# Nanobody design against a FeoA-like protein

The target is a ferrous iron transporter FeoA-like domain-containing protein from Hyphomicrobiaceae.

Target sequence, possibly a single domain: MSAGGLPLAMAGTDERVKVVAVSGDQNDQRRLFDLGIVVGKELTVTQRQTDGRMVVALGDLRLALGVGVTRKILVVPVSDVETR

Starting nanobody, numbered sequentially along the chain: QVQLQESGGGLVQAGGSLRLSCTYSGQTSRVRGVGWFRQAPGKERETVATIRLATGAAQYADAVKGRFTISRDNAKDTVYLEMNSLKPEDTAVYYCASAIIFGGIIAYRNWGQGTQVTVSS

Folding the sequences together gives this model.
Amino acid sequence: MSAGGLPLAMAGTDERVKVVAVSGDQNDQRRLFDLGIVVGKELTVTQRQTDGRMVVALGDLRLALGVGVTRKILVVPVSDVETR
Amino acid sequence: QVQLQESGGGLVQAGGSLRLSCTYSGQTSRVRGVGWFRQAPGKERETVATIRLATGAAQYADAVKGRFTISRDNAKDTVYLEMNSLKPEDTAVYYCASAIIFGGIIAYRNWGQGTQVTVSS
Repeated sequence: MSAGGLPLAMAGTDERVKVVAVSGDQNDQRRLFDLGIVVGKELTVTQRQTDGRMVVALGDLRLALGVGVTRKILVVPVSDVETR
Repeated sequence: QVQLQESGGGLVQAGGSLRLSCTYSGQTSRVRGVGWFRQAPGKERETVATIRLATGAAQYADAVKGRFTISRDNAKDTVYLEMNSLKPEDTAVYYCASAIIFGGIIAYRNWGQGTQVTVSS
């Protein structure tokens, strides 16, 4: 897609990202929406495991995400982590 | 909806062992998994170990593999973390969290208050 985002699967540990698109079937999109993963939402990648699982933080929520899911969430970097 | 309570934390010498317990209550029929997390001062809360309640399938952070064991007792709505060969680096507040599971996502939303584990050298 030419939307300018990268799959969440490509984000590094400790990286803050903003959701720009969510794809997948209706059930996946509804469940992600119910969890607050919508366009504009910021996530932090807190862990990447050797088995391919990613963990992201969304406020107090921690989400363990499989590779199939991380390919469906498109994100852009958020560069304010250093607090300048 | 789901309440979790940790117990079993304390002060222990390096090389020692502790067993943490996490009892969950409330709408427990919706709980599909439980995870142990830990947070040291100034650090983000990190995953330690997780277990799927239906199967007993467990996953561990690399830092604790071979030293920690997660287990469940579904009759008591309780999950345990056996911690062996403890190191000062394991010092943290340990939290348990209950999870819902869907579509390749495990969402840890409900948290206990935490129990302090301190490992002295």

All structures and binding effects described here are computed, and none has been measured.

## CDR3 beside the target's strand

The binder's A107, in CDR3, only grazes target L35, L61, R62 and L63. What does A107→M do? Predicted affinity decreases sharply, and no reliable bound arrangement emerges. Light contact need not mean spare room, and methionine is probably too long for this space.

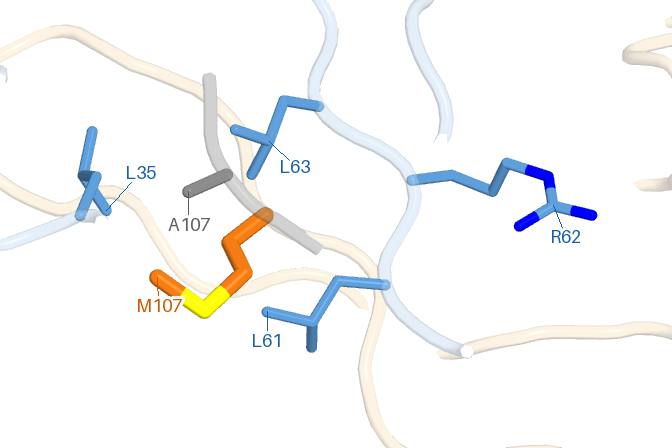
A107→M near target L35, L61, R62 and L63, with the old side chain gray, the new one orange and target residues blue. Each close-up shows one of several predicted models, with close polar atoms joined by dashes; the text goes by what most predictions agree on, which may be fewer bonds.

Next door, the binder's Y108 rests against target R62 and shares a backbone hydrogen bond with it. Can Y108→N do the same job? This design is expected to be a far weaker binder, with no dependable placement on the target. Asparagine has the same backbone groups, so the ring probably matters, perhaps by supporting CDR3's shape.

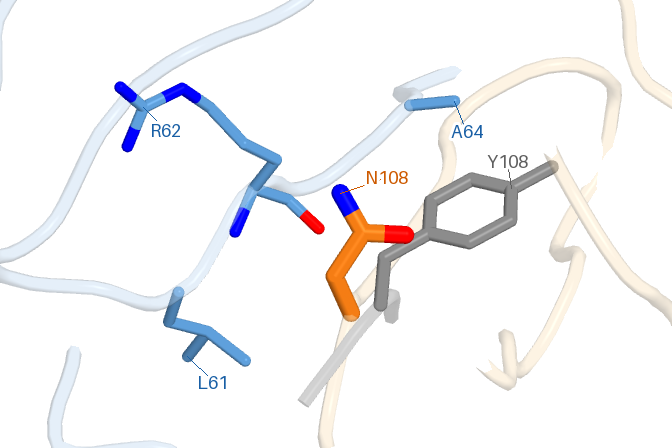
Y108→N, overlaid on the earlier design's pose, with target L61, R62 and A64.

## CDR3 around the target's helices

The binder's G104 makes a backbone hydrogen bond with target G66. What happens when G104→E gives it a side chain? Predicted affinity increases, and this design becomes the current lead. Glutamate keeps that bond, lies against G66 and hydrogen-bonds to the backbone of target V67 and G68, although binder F102 loses contact with target L35. V67 and G68 begin a helix, where exposed backbone NH groups suit a carboxylate, which likely explains the gain.

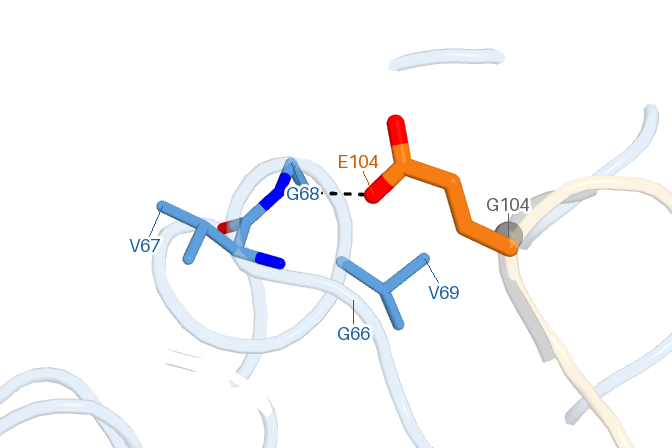
G104→E beside target G66, V67, G68 and V69.

In the current lead, binder I105 nestles against target L32, L65 and V69. Does trimming it with I105→V matter? The design is predicted to bind more weakly. Valine touches L35, L65 and V69 but misses L32. Binder F102 regains L35, while E104 loses its packing on G66 and its bond to V67. The shorter side chain seems to fill this hydrophobic patch less well.

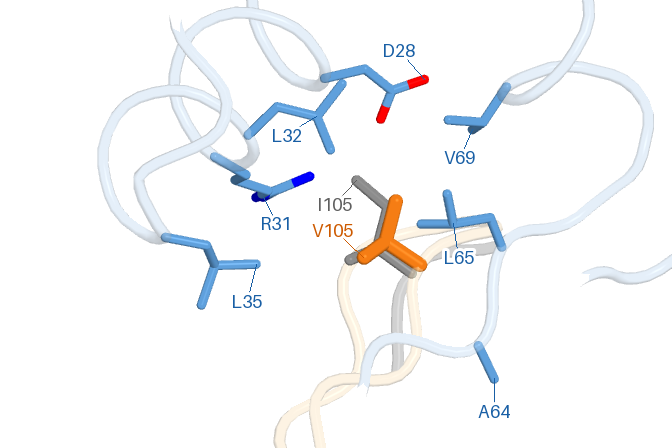
I105→V among target residues including L32, L35, L65 and V69.

The binder's R109 just brushes target L35 and L61. Would the hydrophobic substitution R109→I suit those leucines? Predicted affinity is essentially unchanged, and the current lead stays. Isoleucine does settle against L61, but this contact apparently offers little over what arginine provides.

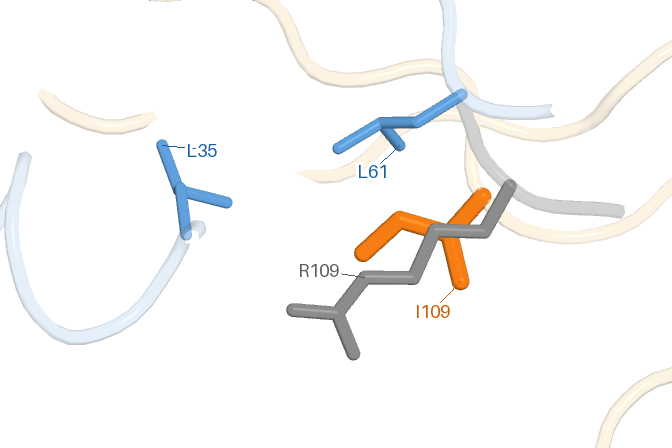
R109→I with target L35 and L61.

Binder F102 leans on R31 in a target helix. What comes of removing its ring with F102→L? The design is expected to bind about as well, so phenylalanine stays. Leucine touches R31 and L35, and binder I105 also reaches L35. However, binder A107 loses L35, and E104 gives up its G66 packing and V67 bond. These shifts may roughly cancel.

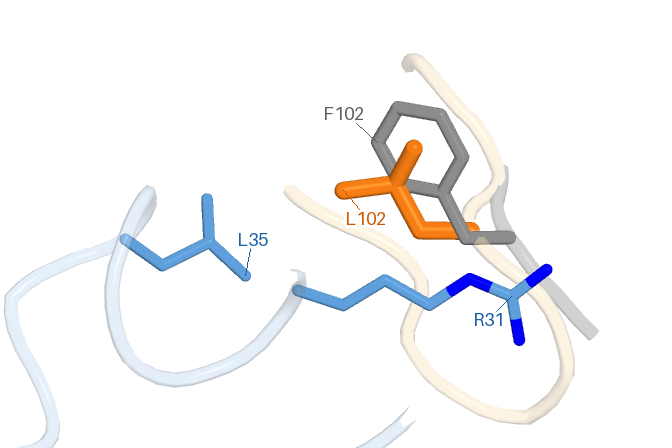
F102→L with target R31 and L35.

## CDR1 and the CDR3 backbone pairing

The binder's V34, in CDR1, has no lasting contact with the target. Can V34→I make a difference from there? The substitution is computed to be favorable and joins E104 in the current lead. Isoleucine makes no lasting target contact either, so the interface offers no explanation. Better packing inside the nanobody is one possibility.

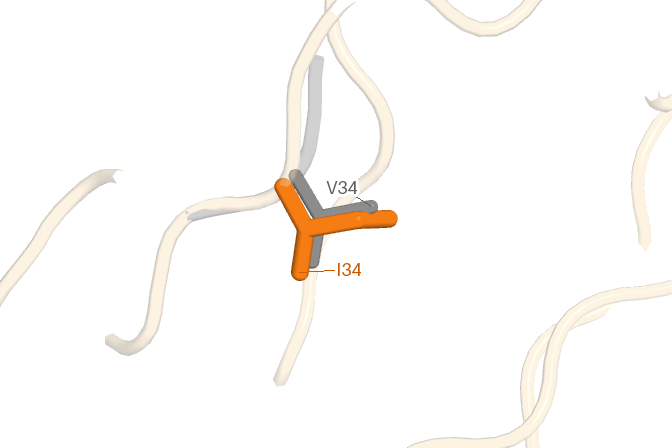
V34→I, with no target residue near enough to be drawn.

Back in CDR3, binder I106 pairs with target A64 through a backbone hydrogen bond. How does I106→Y fare? The design is predicted to bind more tightly and becomes the current lead. The A64 bond persists, and the differences appear elsewhere. The backbone of binder Y60 now hydrogen-bonds to target R53, binder K65 comes near that same positive residue, and Y108 stops packing on target R62. Tyrosine may adjust how the nanobody sits, but these mixed changes give no clear cause.

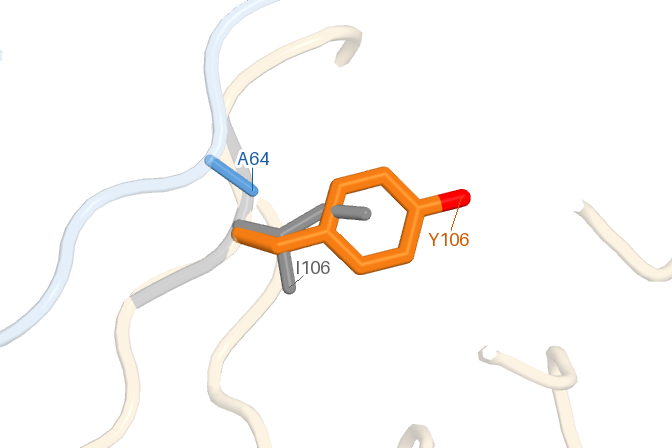
I106→Y beside target A64.

Binder Y106 now holds the backbone bond to target A64. What about a larger ring, with Y106→W? Predicted affinity decreases. Tryptophan keeps the same bond, so the contacts do not account for the loss, though they suggest that bulk alone is not tyrosine's advantage.

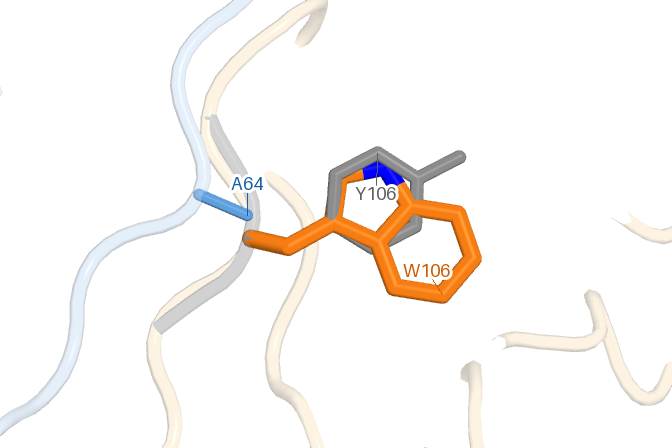
Y106→W beside target A64.

Binder E104 pairs with and rests on target G66, and bonds to the backbone of V67 and G68. With I34 and Y106 in place, what does reverting it through E104→G do? The substitution is computed to be strongly unfavorable. Only the G66 backbone bond survives at this position. Binder I105 picks up target L35, and framework T47 trades packing on target Q47 for a hydrogen bond. The result supports the inference that glutamate helps by capping the target helix.

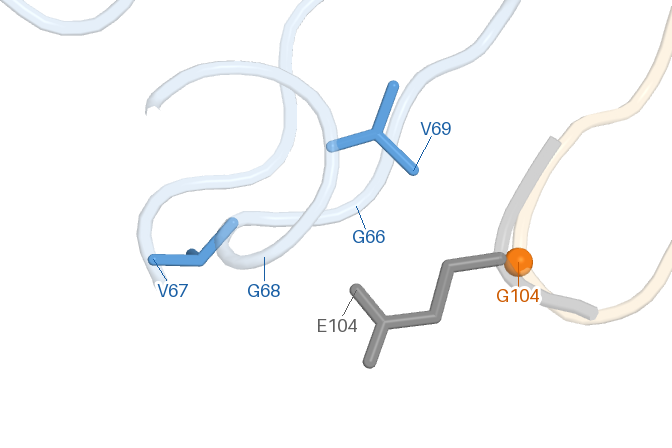
E104→G beside target G66, V67, G68 and V69.

Y106 in the binder meets target A64 backbone to backbone. Could Y106→T, small and suited to strands, serve there? It is expected to give a much weaker binder. The A64 bond remains, but binder D62 no longer packs against target T50, and T47 again swaps Q47 packing for a hydrogen bond. A hydroxyl without the ring seems insufficient, perhaps because the nanobody's seating changes.

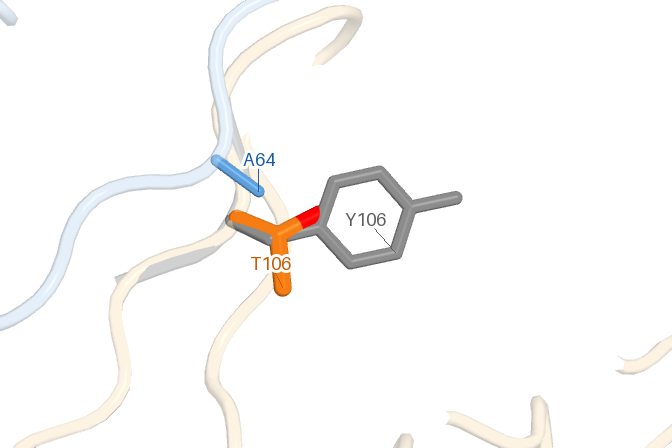
Y106→T beside target A64.

In the current lead, binder Y108 holds the positively charged target R62 only through the backbone. Would a negative charge, from Y108→E, complement that arginine? Predicted affinity decreases greatly, and the complex cannot be modelled with confidence. Asparagine and glutamate have both given this result, which suggests a structural role for tyrosine that a smaller polar residue cannot fill.

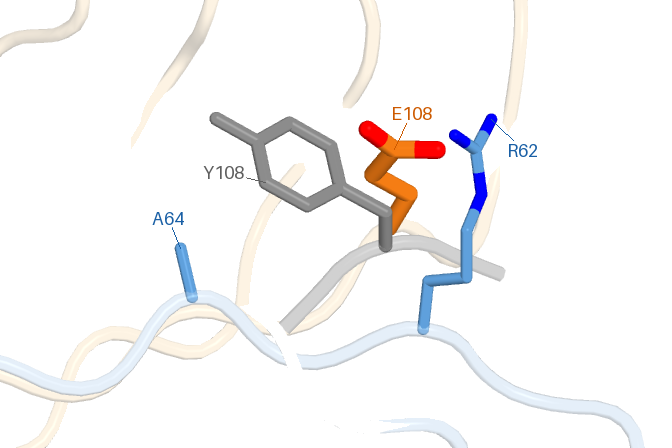
Y108→E with target R62 and A64.

Y106→F removes only the hydroxyl from the binder residue paired with target A64. Is the ring enough? The design is predicted to bind more weakly, although the backbone bond is intact. Tyrosine outperforms isoleucine, tryptophan, threonine and phenylalanine here, so ring and hydroxyl probably help together. No target contact shows what the hydroxyl does.

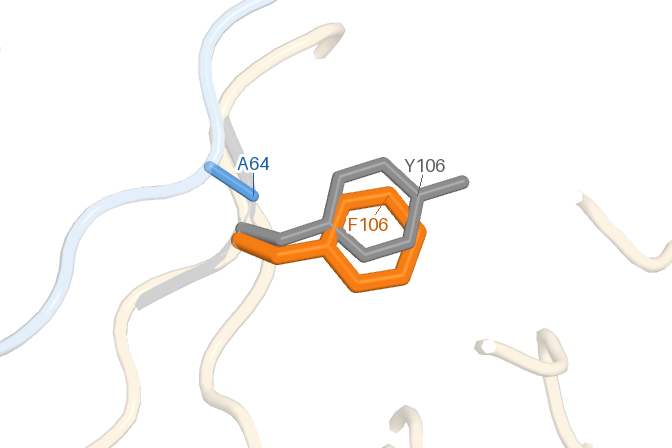
Y106→F beside target A64.

## CDR3 side chains facing the target's leucines

Binder I105 still sits against target L32, L65 and V69. How does the interface respond to I105→A? A large decrease in affinity is predicted. Alanine merely skims target L35, A64 and L65, binder E104 loses its packing on G66, and T47 shifts from packing to hydrogen bonding with target Q47. The loss exceeds that with valine, consistent with a hydrophobic patch that needs filling.

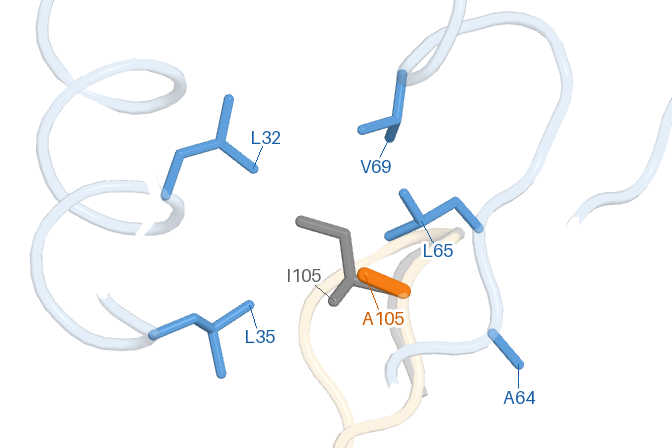
I105→A with target L32, L35, A64, L65 and V69.

Binder A107 lies in light contact with target L35, L61, R62 and L63. Is there room for the modest enlargement A107→T? The substitution is computed to be unfavorable. Threonine packs against L63, while binder Y106 and Y108 gain packing on target A64 and R62, respectively. More contact is therefore no guarantee of improvement. As with methionine, the likely difficulty is a cramped site, which may also be too nonpolar for a hydroxyl.

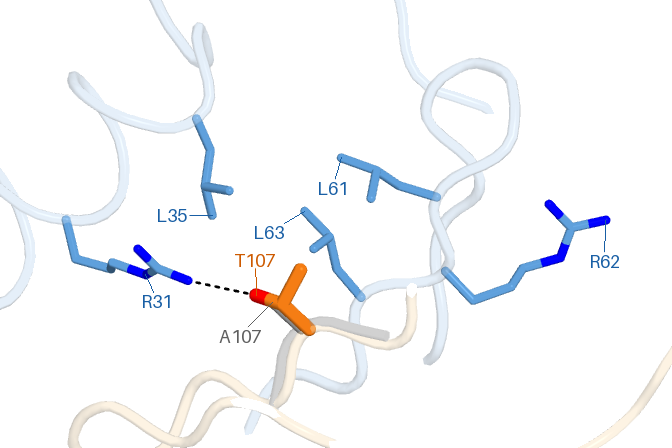
A107→T among target R31, L35, L61, R62 and L63.

What if I105→Y places an aromatic ring where the binder's isoleucine meets target L32, L65 and V69? The design is expected to be a far weaker binder, and no trustworthy complex is found. Tyrosine is probably too bulky and rigid. Together with valine and alanine, it points to a site closely matched to isoleucine's size.

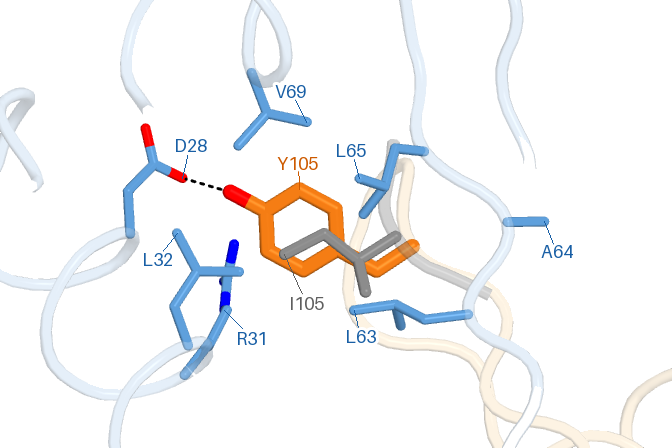
I105→Y among target residues including L32, L63, L65 and V69.

## The whole interface

The best design carries V34→I, G104→E and I106→Y. It is predicted to bind far more tightly than the starting nanobody, with moderate confidence in the modelled interface.

Final sequence: QVQLQESGGGLVQAGGSLRLSCTYSGQTSRVRGIGWFRQAPGKERETVATIRLATGAAQYADAVKGRFTISRDNAKDTVYLEMNSLKPEDTAVYYCASAIIFGEIYAYRNWGQGTQVTVSS

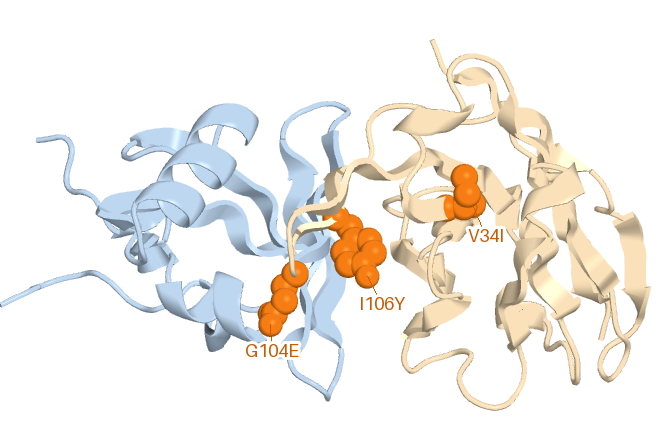
The final complex, with the target pale blue, the binder pale orange and the substituted side chains as orange spheres.

The predictions favor a CDR3 whose backbone at 104, 106 and 108 pairs with target G66, A64 and R62. Along that stretch, they favor glutamate at 104 to cap the helix at target V67 and G68, isoleucine at 105 to fill the patch of L32, L65 and V69, and a small alanine at 107. Tyrosine is preferred at 106 and 108, and isoleucine at 34, for reasons the contacts leave open. Binder positions 102 and 109 tolerate leucine and isoleucine, respectively.

The framework also contributes in the model, though no substitution tests it. Binder F37 and W111 press against target R62, E44 forms a salt bridge with it, and T47, Q59 of CDR2, Y60 and D62 engage target Q47, Q49, T50, R53 and V55.

The predictions argue against glycine at 104, shrinking 105 or giving it a bulky ring, enlarging 107, replacing tyrosine at 106, and putting smaller polar residues at 108.